# Interface edits in a minibinder against SoxY

The target was the sulfur oxidation protein SoxY from Gammaproteobacteria.

Target sequence: MQGTLTRRRFSQAILAFAALATVPLRVFARNDEAFKAVNTDEAMKALFGDKPMTVDDSFEFKVPDIAEDGSIVPVTVSTEMEGVKSISLLVDANPNPLSARFHFMPGAVPEFKTRIKMGESSDVRAVIETADALYVSTKNVKVTLGGCGG

Starting minibinder sequence: LEERIEALLARLEELTAENAEQYPQFMEDYLEARREEFAELDAKLDEVAETGDPEVMAEVEAILDRLIRLLYVYAIEQNPNYNQ

Every structure and outcome below was computed, and none was measured in the laboratory.

## Helices 1 and 2, the strand and the C-terminal loop

The predicted affinity of the variant with Glu18→Asp and Asn79→Leu sank far below that of the starting design. In binder helix 1, Glu18 had contacted target Val23 and formed a salt bridge with target Arg26. In the C-terminal loop, Asn79 had rested against target Phe35 and Ser99 and hydrogen-bonded to the backbone of target Leu98. Aspartate has less reach than glutamate, and a leucine side chain cannot hydrogen-bond, so either edit could have been costly. The variant could not be placed reliably on the target and was discarded.

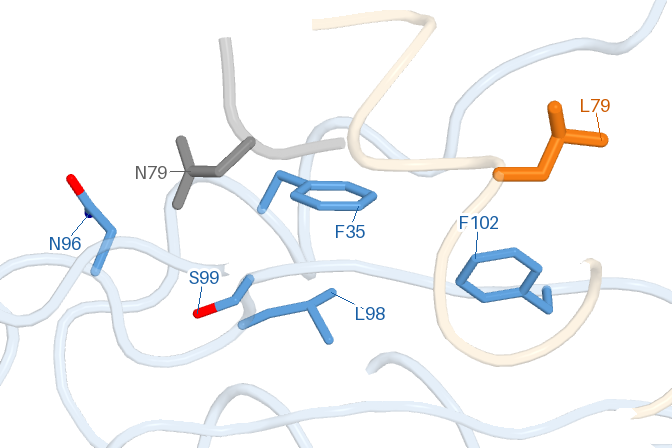
Asn79→Leu is overlaid on the earlier pose, with the old side chain gray, the new one orange, and target Phe35, Asn96, Leu98, Ser99 and Phe102 blue. These views use one predicted model apiece and draw its polar contacts as dashes; the text goes by what most predictions agree on, which may be fewer bonds.

Predicted binding with Phe26→Trp and Ala49→Leu, both in helix 2, worsened. Trp26 kept the contact with target Phe102, while Leu49 exchanged a marginal contact with target Met1 for packing against target Gly3. Elsewhere, binder Ala20 left target Phe17, and binder Asn79 lost its hydrogen bond to target Leu98. The added bulk may have disturbed the fit, and neither edit was kept.

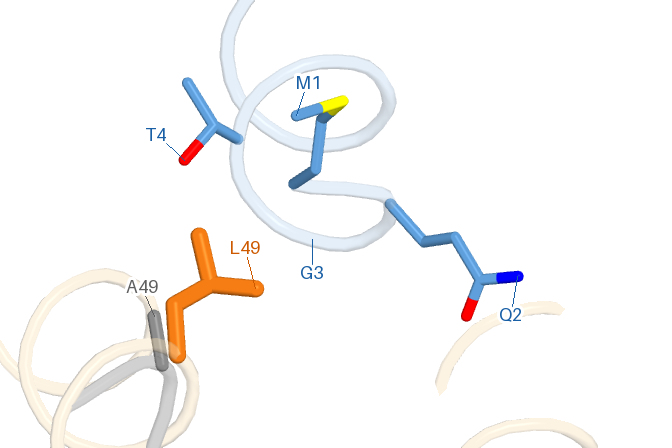
Ala49→Leu is shown with target Met1, Gln2, Gly3 and Thr4.

The Tyr74→Glu edit in the binder's strand enhanced predicted affinity. Like tyrosine, glutamate lay against target Phe28 and His103 and paired with the latter's backbone, but the contacts with target Met105 and Arg26 disappeared. An aromatic ring thus seemed unnecessary. A negative charge may suit a site near target Arg26, although no new salt bridge appeared to explain the gain. This variant became the working design.

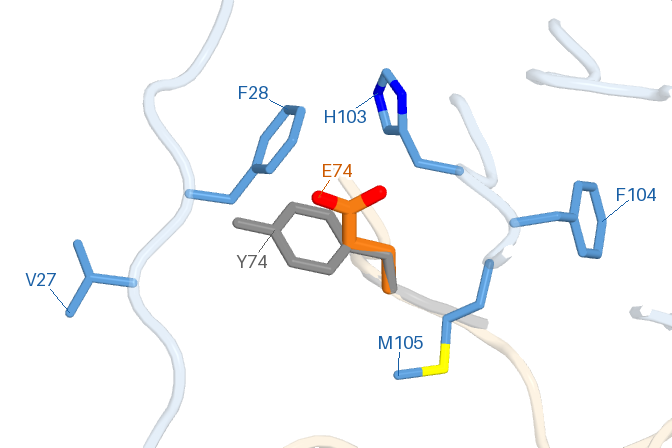
Tyr74→Glu is shown with target Val27, Phe28, His103, Phe104 and Met105.

## Helix 1 and the approach to the strand

With Glu6→Asn in helix 1, binding was predicted to be essentially untouched. Glu6 had only grazed target Leu5, and Asn6 made no lasting contact. Binder Glu13 gained a contact with target Phe10, while binder Tyr82 lost one with target Pro95. Position 6 appeared peripheral, and the edit was not retained.

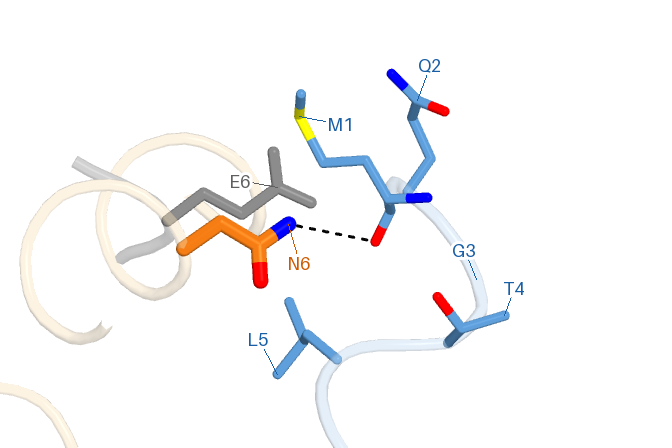
Glu6→Asn is shown with target Met1 through Leu5.

The modelled affinity of the variant with Leu12→Tyr and Arg69→Asn fell far below that of the working design. Leu12, in helix 1, had leaned on target Phe10. Arg69, in helix 3, had lain along target Ala108 and Val109 and hydrogen-bonded to the backbone of target Gly107. Asparagine may be too short to do the same, or tyrosine too bulky for its site, but no dependable model of the complex was available to distinguish these. Both edits were dropped.

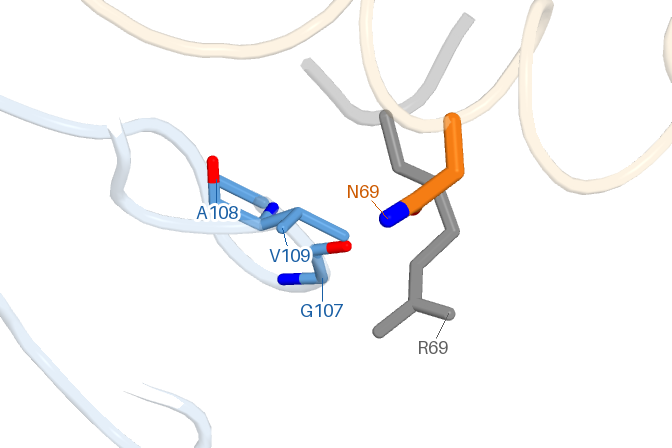
Arg69→Asn is overlaid on the earlier pose beside target Gly107, Ala108 and Val109.

Computed binding with Glu2→His and Val73→Glu worsened sharply. Glu2, at the start of helix 1, had contacted target Leu5. Val73, in the loop before the strand, had sat against target Phe104 and made a backbone hydrogen bond to target Arg26. A carboxylate is a poor substitute for a nonpolar group against a phenyl ring, which made Val73→Glu the likelier cause. However, the variant's placement was uncertain and neither edit was tested alone. The working design was unchanged.

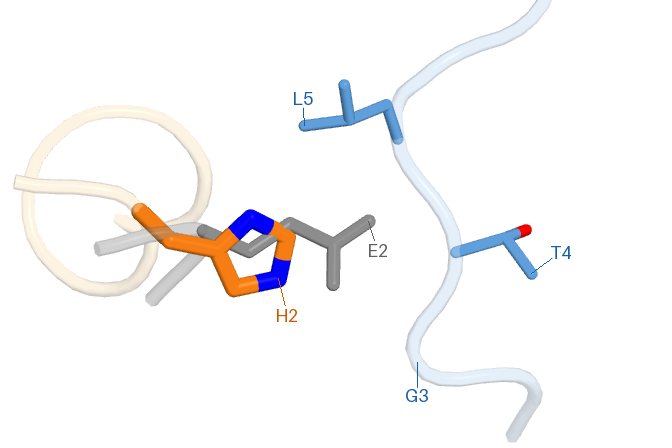
Glu2→His is overlaid on the earlier pose beside target Gly3, Thr4 and Leu5.

The Arg69→Thr edit greatly reduced predicted affinity. Arginine had engaged the target loop from Gly107 to Val109, whereas the threonine variant had no well-defined position on the target. Threonine is short, branched and less suited to a helix, and probably could neither reach the target Gly107 backbone nor replace arginine's long packing surface. This single edit suggested that losing Arg69 could also have accounted for the earlier result with asparagine. Arg69 was retained.

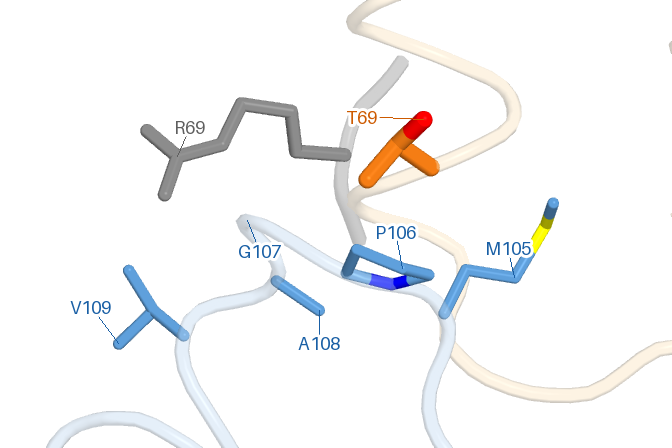
Arg69→Thr is shown with target Met105 through Val109.

## The C-terminal loop and the helical contacts

With Thr16→Ile and Tyr82→Phe, binding was predicted to be compromised. In helix 1, Thr16 had rested on target Ile14, whereas Ile16 only brushed target Ala13. In the C-terminal loop, Phe82 stayed against target Lys117 but lost tyrosine's backbone hydrogen bond to it, and exchanged target Pro95 for Asn94 and Gly119. Binder Ala75 also left target Phe28, and binder Glu77 lost its salt bridge with target Arg101. These indirect losses along the strand may have outweighed any benefit of added hydrophobicity, and the variant was set aside.

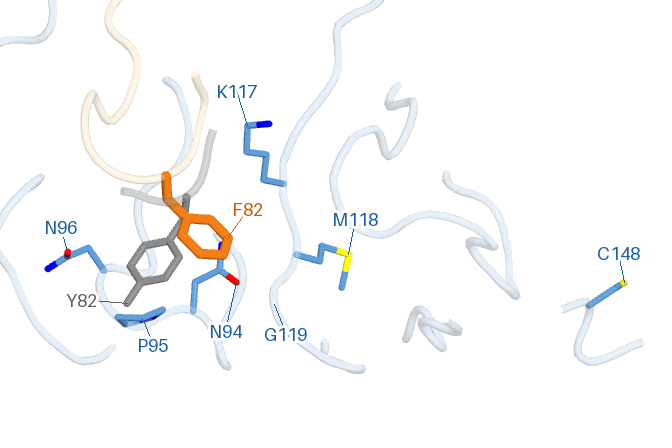
Tyr82→Phe is shown with target residues including Asn94, Pro95, Lys117 and Gly119.

The expected affinity of the variant with Glu2→Leu and Leu31→Glu dropped far below that of the working design. Glu2 had contacted target Leu5, while Leu31, in helix 2, had no persistent target contact in that design. The variant could not be positioned with confidence, and the old contacts did not explain so large a loss. A charge at position 31 might have disturbed the binder's own packing, but both variants lacking Glu2 fared badly, so that edit could not be excluded. Neither was kept.

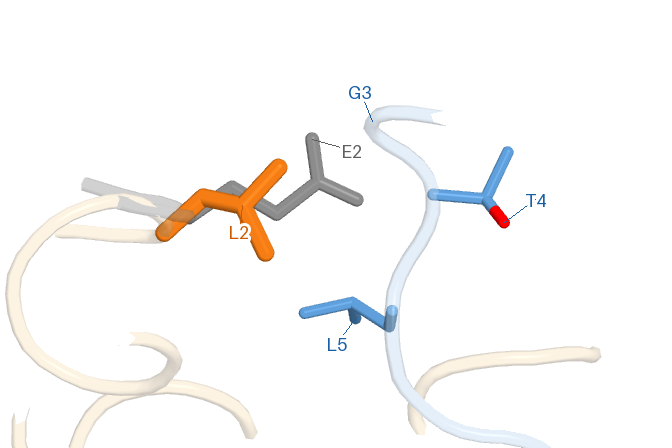
Glu2→Leu is overlaid on the earlier pose beside target Gly3, Thr4 and Leu5.

Predicted binding with Asn79→Asp and Pro80→Asp, both in the C-terminal loop, held about level. Asp79 kept the contacts with target Phe35 and Ser99 but, lacking asparagine's amide donor, lost the hydrogen bond to the target Leu98 backbone. Asp80 formed a salt bridge with target Arg30, which proline had only skimmed, and binder Gln25 gained a hydrogen bond to target Arg115. Gains and losses may have cancelled, and the working design stayed as it was.

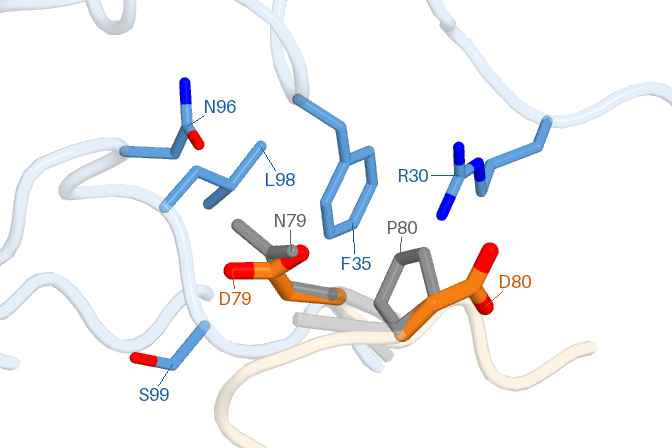
Asn79→Asp and Pro80→Asp are shown with target Arg30, Phe35, Asn96, Leu98 and Ser99.

## The paired strand and the faces of helices 1 and 2

Together, Ile5→Ala and Glu74→Val greatly reduced modelled affinity. Shortening Ile5 in helix 1 removed its contact with target Leu5. In the strand, Val74 still paired with target His103 but left target Phe28 for Phe104 and Met105. Binder Tyr82 also lost contact with target Pro95. Although valine generally suits strands, the lost charge, the lost helix packing or both may have mattered more. The edits were discarded.

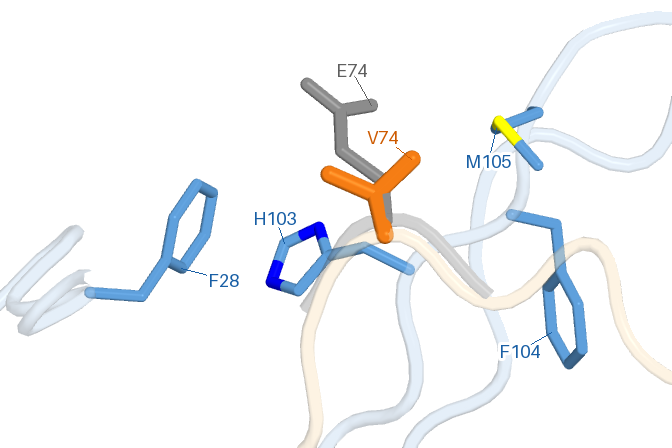
Glu74→Val is shown with target Phe28, His103, Phe104 and Met105.

With Leu31→Ile and Asp42→Ser in helix 2, binding was expected to weaken. Neither residue at position 31 contacted the target consistently, and Ser42 lost only aspartate's faint contact with target Arg7. Binder Pro80 even settled against target Arg30. The contacts therefore did not explain the decline, and neither edit was carried forward.

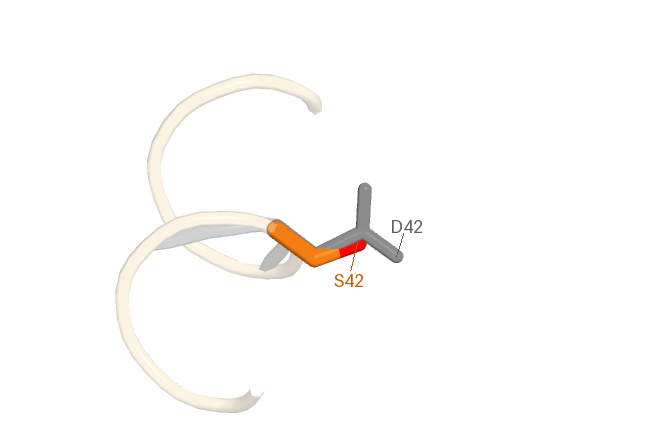
Asp42→Ser is shown with the old binder overlaid on the new pose and no target residue near enough to draw.

The predicted affinity of the variant with Gln25→His and Glu77→Tyr sank far below that of the working design. From the strand, Glu77 had formed a salt bridge with target Arg101 and hydrogen bonds to target His103 and the target Asn31 backbone. Tyr77 kept the backbone pairing with target Arg101 but lost these side-chain bonds and the contact with target Phe28. His25, in helix 2, pressed more closely on target Arg115 than glutamine had, and the binder shifted, gaining contacts with target Phe102, Lys113 and Thr114. Loss of the carboxylate's network was the likelier cause, though it was not isolated. The variant was rejected.

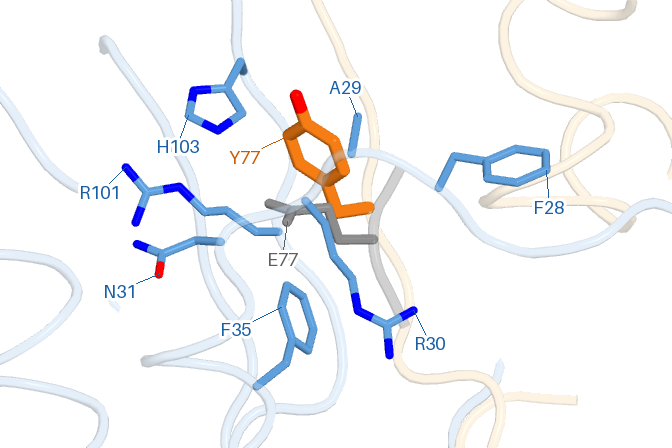
Glu77→Tyr is shown with target residues including Phe28, Arg30, Asn31, Phe35, Arg101 and His103.

Computed binding with Glu13→Gln and Phe38→Tyr improved. Position 13, in helix 1, had no stable target contact before or after. In helix 2, Tyr38 rested against target Ile14, which phenylalanine had scarcely reached. Binder Phe26 also gained a contact with target Phe112, as did binder Pro80 with target Arg30. Closer packing against the target helix was a plausible reason, although removing the charge at position 13 could have contributed. Both edits joined Glu74 in the working design.

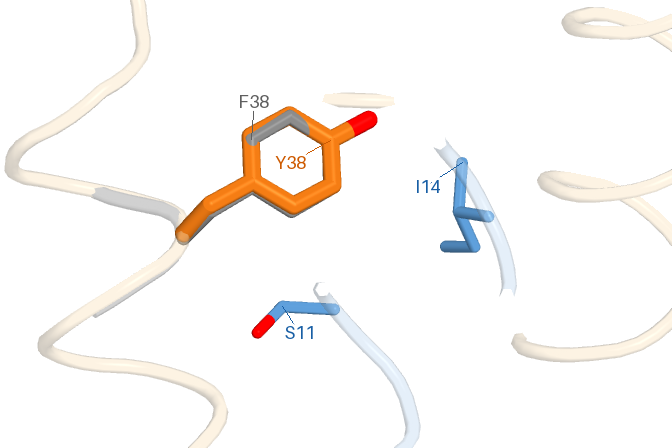
Phe38→Tyr is shown with target Ser11 and Ile14.

The Asn19→Tyr and Gln22→Trp edits in helix 1 greatly reduced predicted affinity. Asn19 had no lasting target contact in the working design, but Gln22 had touched target Leu25 and hydrogen-bonded to both the backbone and side chain of target Arg26. Tryptophan cannot reproduce an amide's combined donor and acceptor, and the new rings may have crowded the site. No trustworthy model of the complex emerged to confirm this, and both edits were dropped.

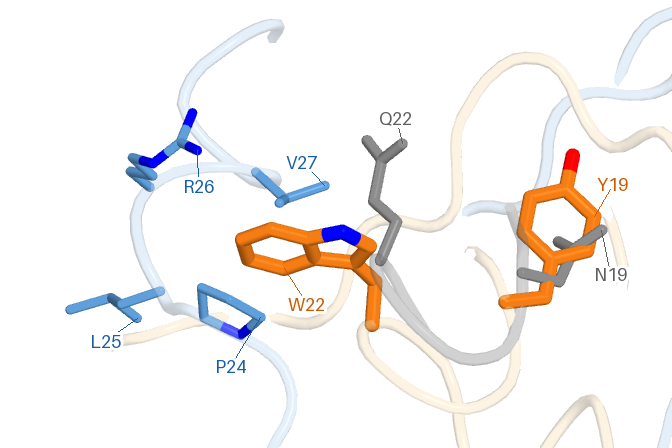
Gln22→Trp and Asn19→Tyr are shown with target Pro24, Leu25, Arg26 and Val27.

With Gln13→Glu and Glu74→Pro, binding was predicted to be severely compromised. Unlike glutamine, the restored Glu13 grazed target Phe10. Pro74 lay against target His103, Phe104 and Met105 but lost glutamate's backbone hydrogen bonds to target His103 and Arg26. Binder Gln22, Phe26 and Arg66 also lost contacts with target Leu25, Phe112 and Glu80, respectively. Proline lacks a backbone NH and constrains the chain, so disrupted strand pairing was the probable cause, particularly as earlier working designs had tolerated Glu13. Neither edit was kept.

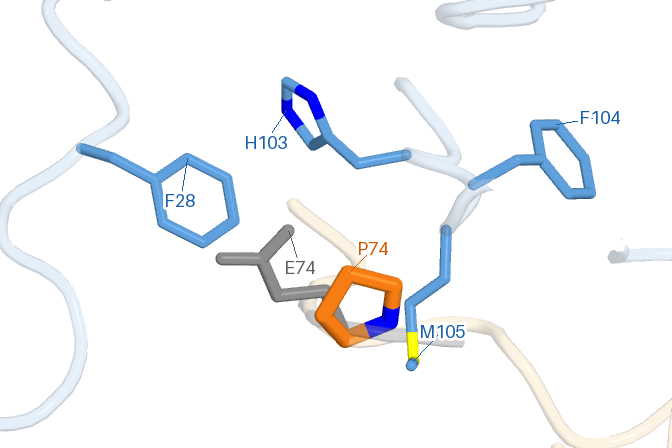
Glu74→Pro is shown with target Phe28, His103, Phe104 and Met105, with the old binder overlaid on the new pose.

## The interface as a whole

The best design carried Glu13→Gln, Phe38→Tyr and Tyr74→Glu. Its predicted binding was far better than that of the starting design, and its interface was modelled with confidence.

Final sequence: LEERIEALLARLQELTAENAEQYPQFMEDYLEARREEYAELDAKLDEVAETGDPEVMAEVEAILDRLIRLLYVEAIEQNPNYNQ

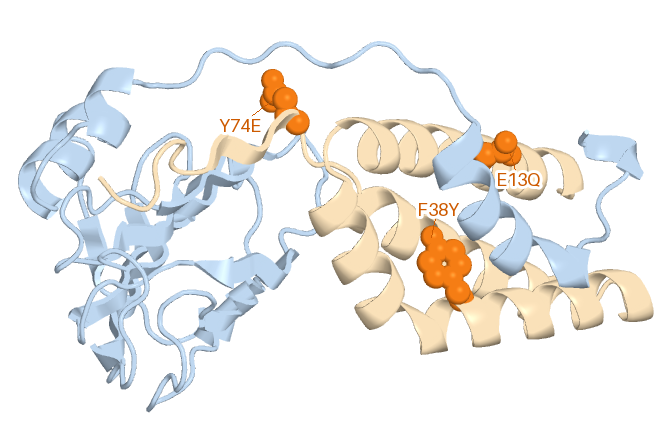
The final complex is shown with the target pale blue, the binder pale orange and the side chains that differ from the start as orange spheres.

The predictions favored a binder strand at positions 74 to 77, paired with the backbone of target Arg101 and His103. Glutamate was preferred to tyrosine at binder position 74, and a carboxylate appeared to suit position 77, among target Arg101, His103 and Asn31. The clearest single requirement was a long hydrogen-bond donor, arginine, at binder position 69, reaching target Gly107.

Paired edits gave more tentative support to an amide at binder position 22 beside target Arg26, a nonpolar residue at 73 against target Phe104, and Leu12, Thr16 and Tyr38 around target Ile14. Binder positions 79 and 80 accepted a pair of aspartates without clear gain.

The predictions argued against shortening Arg69. From paired edits, they also disfavored proline or valine at binder position 74, aromatic rings at 22 or 77, negative charge at 31 or 73, and leucine at 79. Overall, they favored preserving backbone pairing and well-placed polar groups over adding hydrophobic bulk.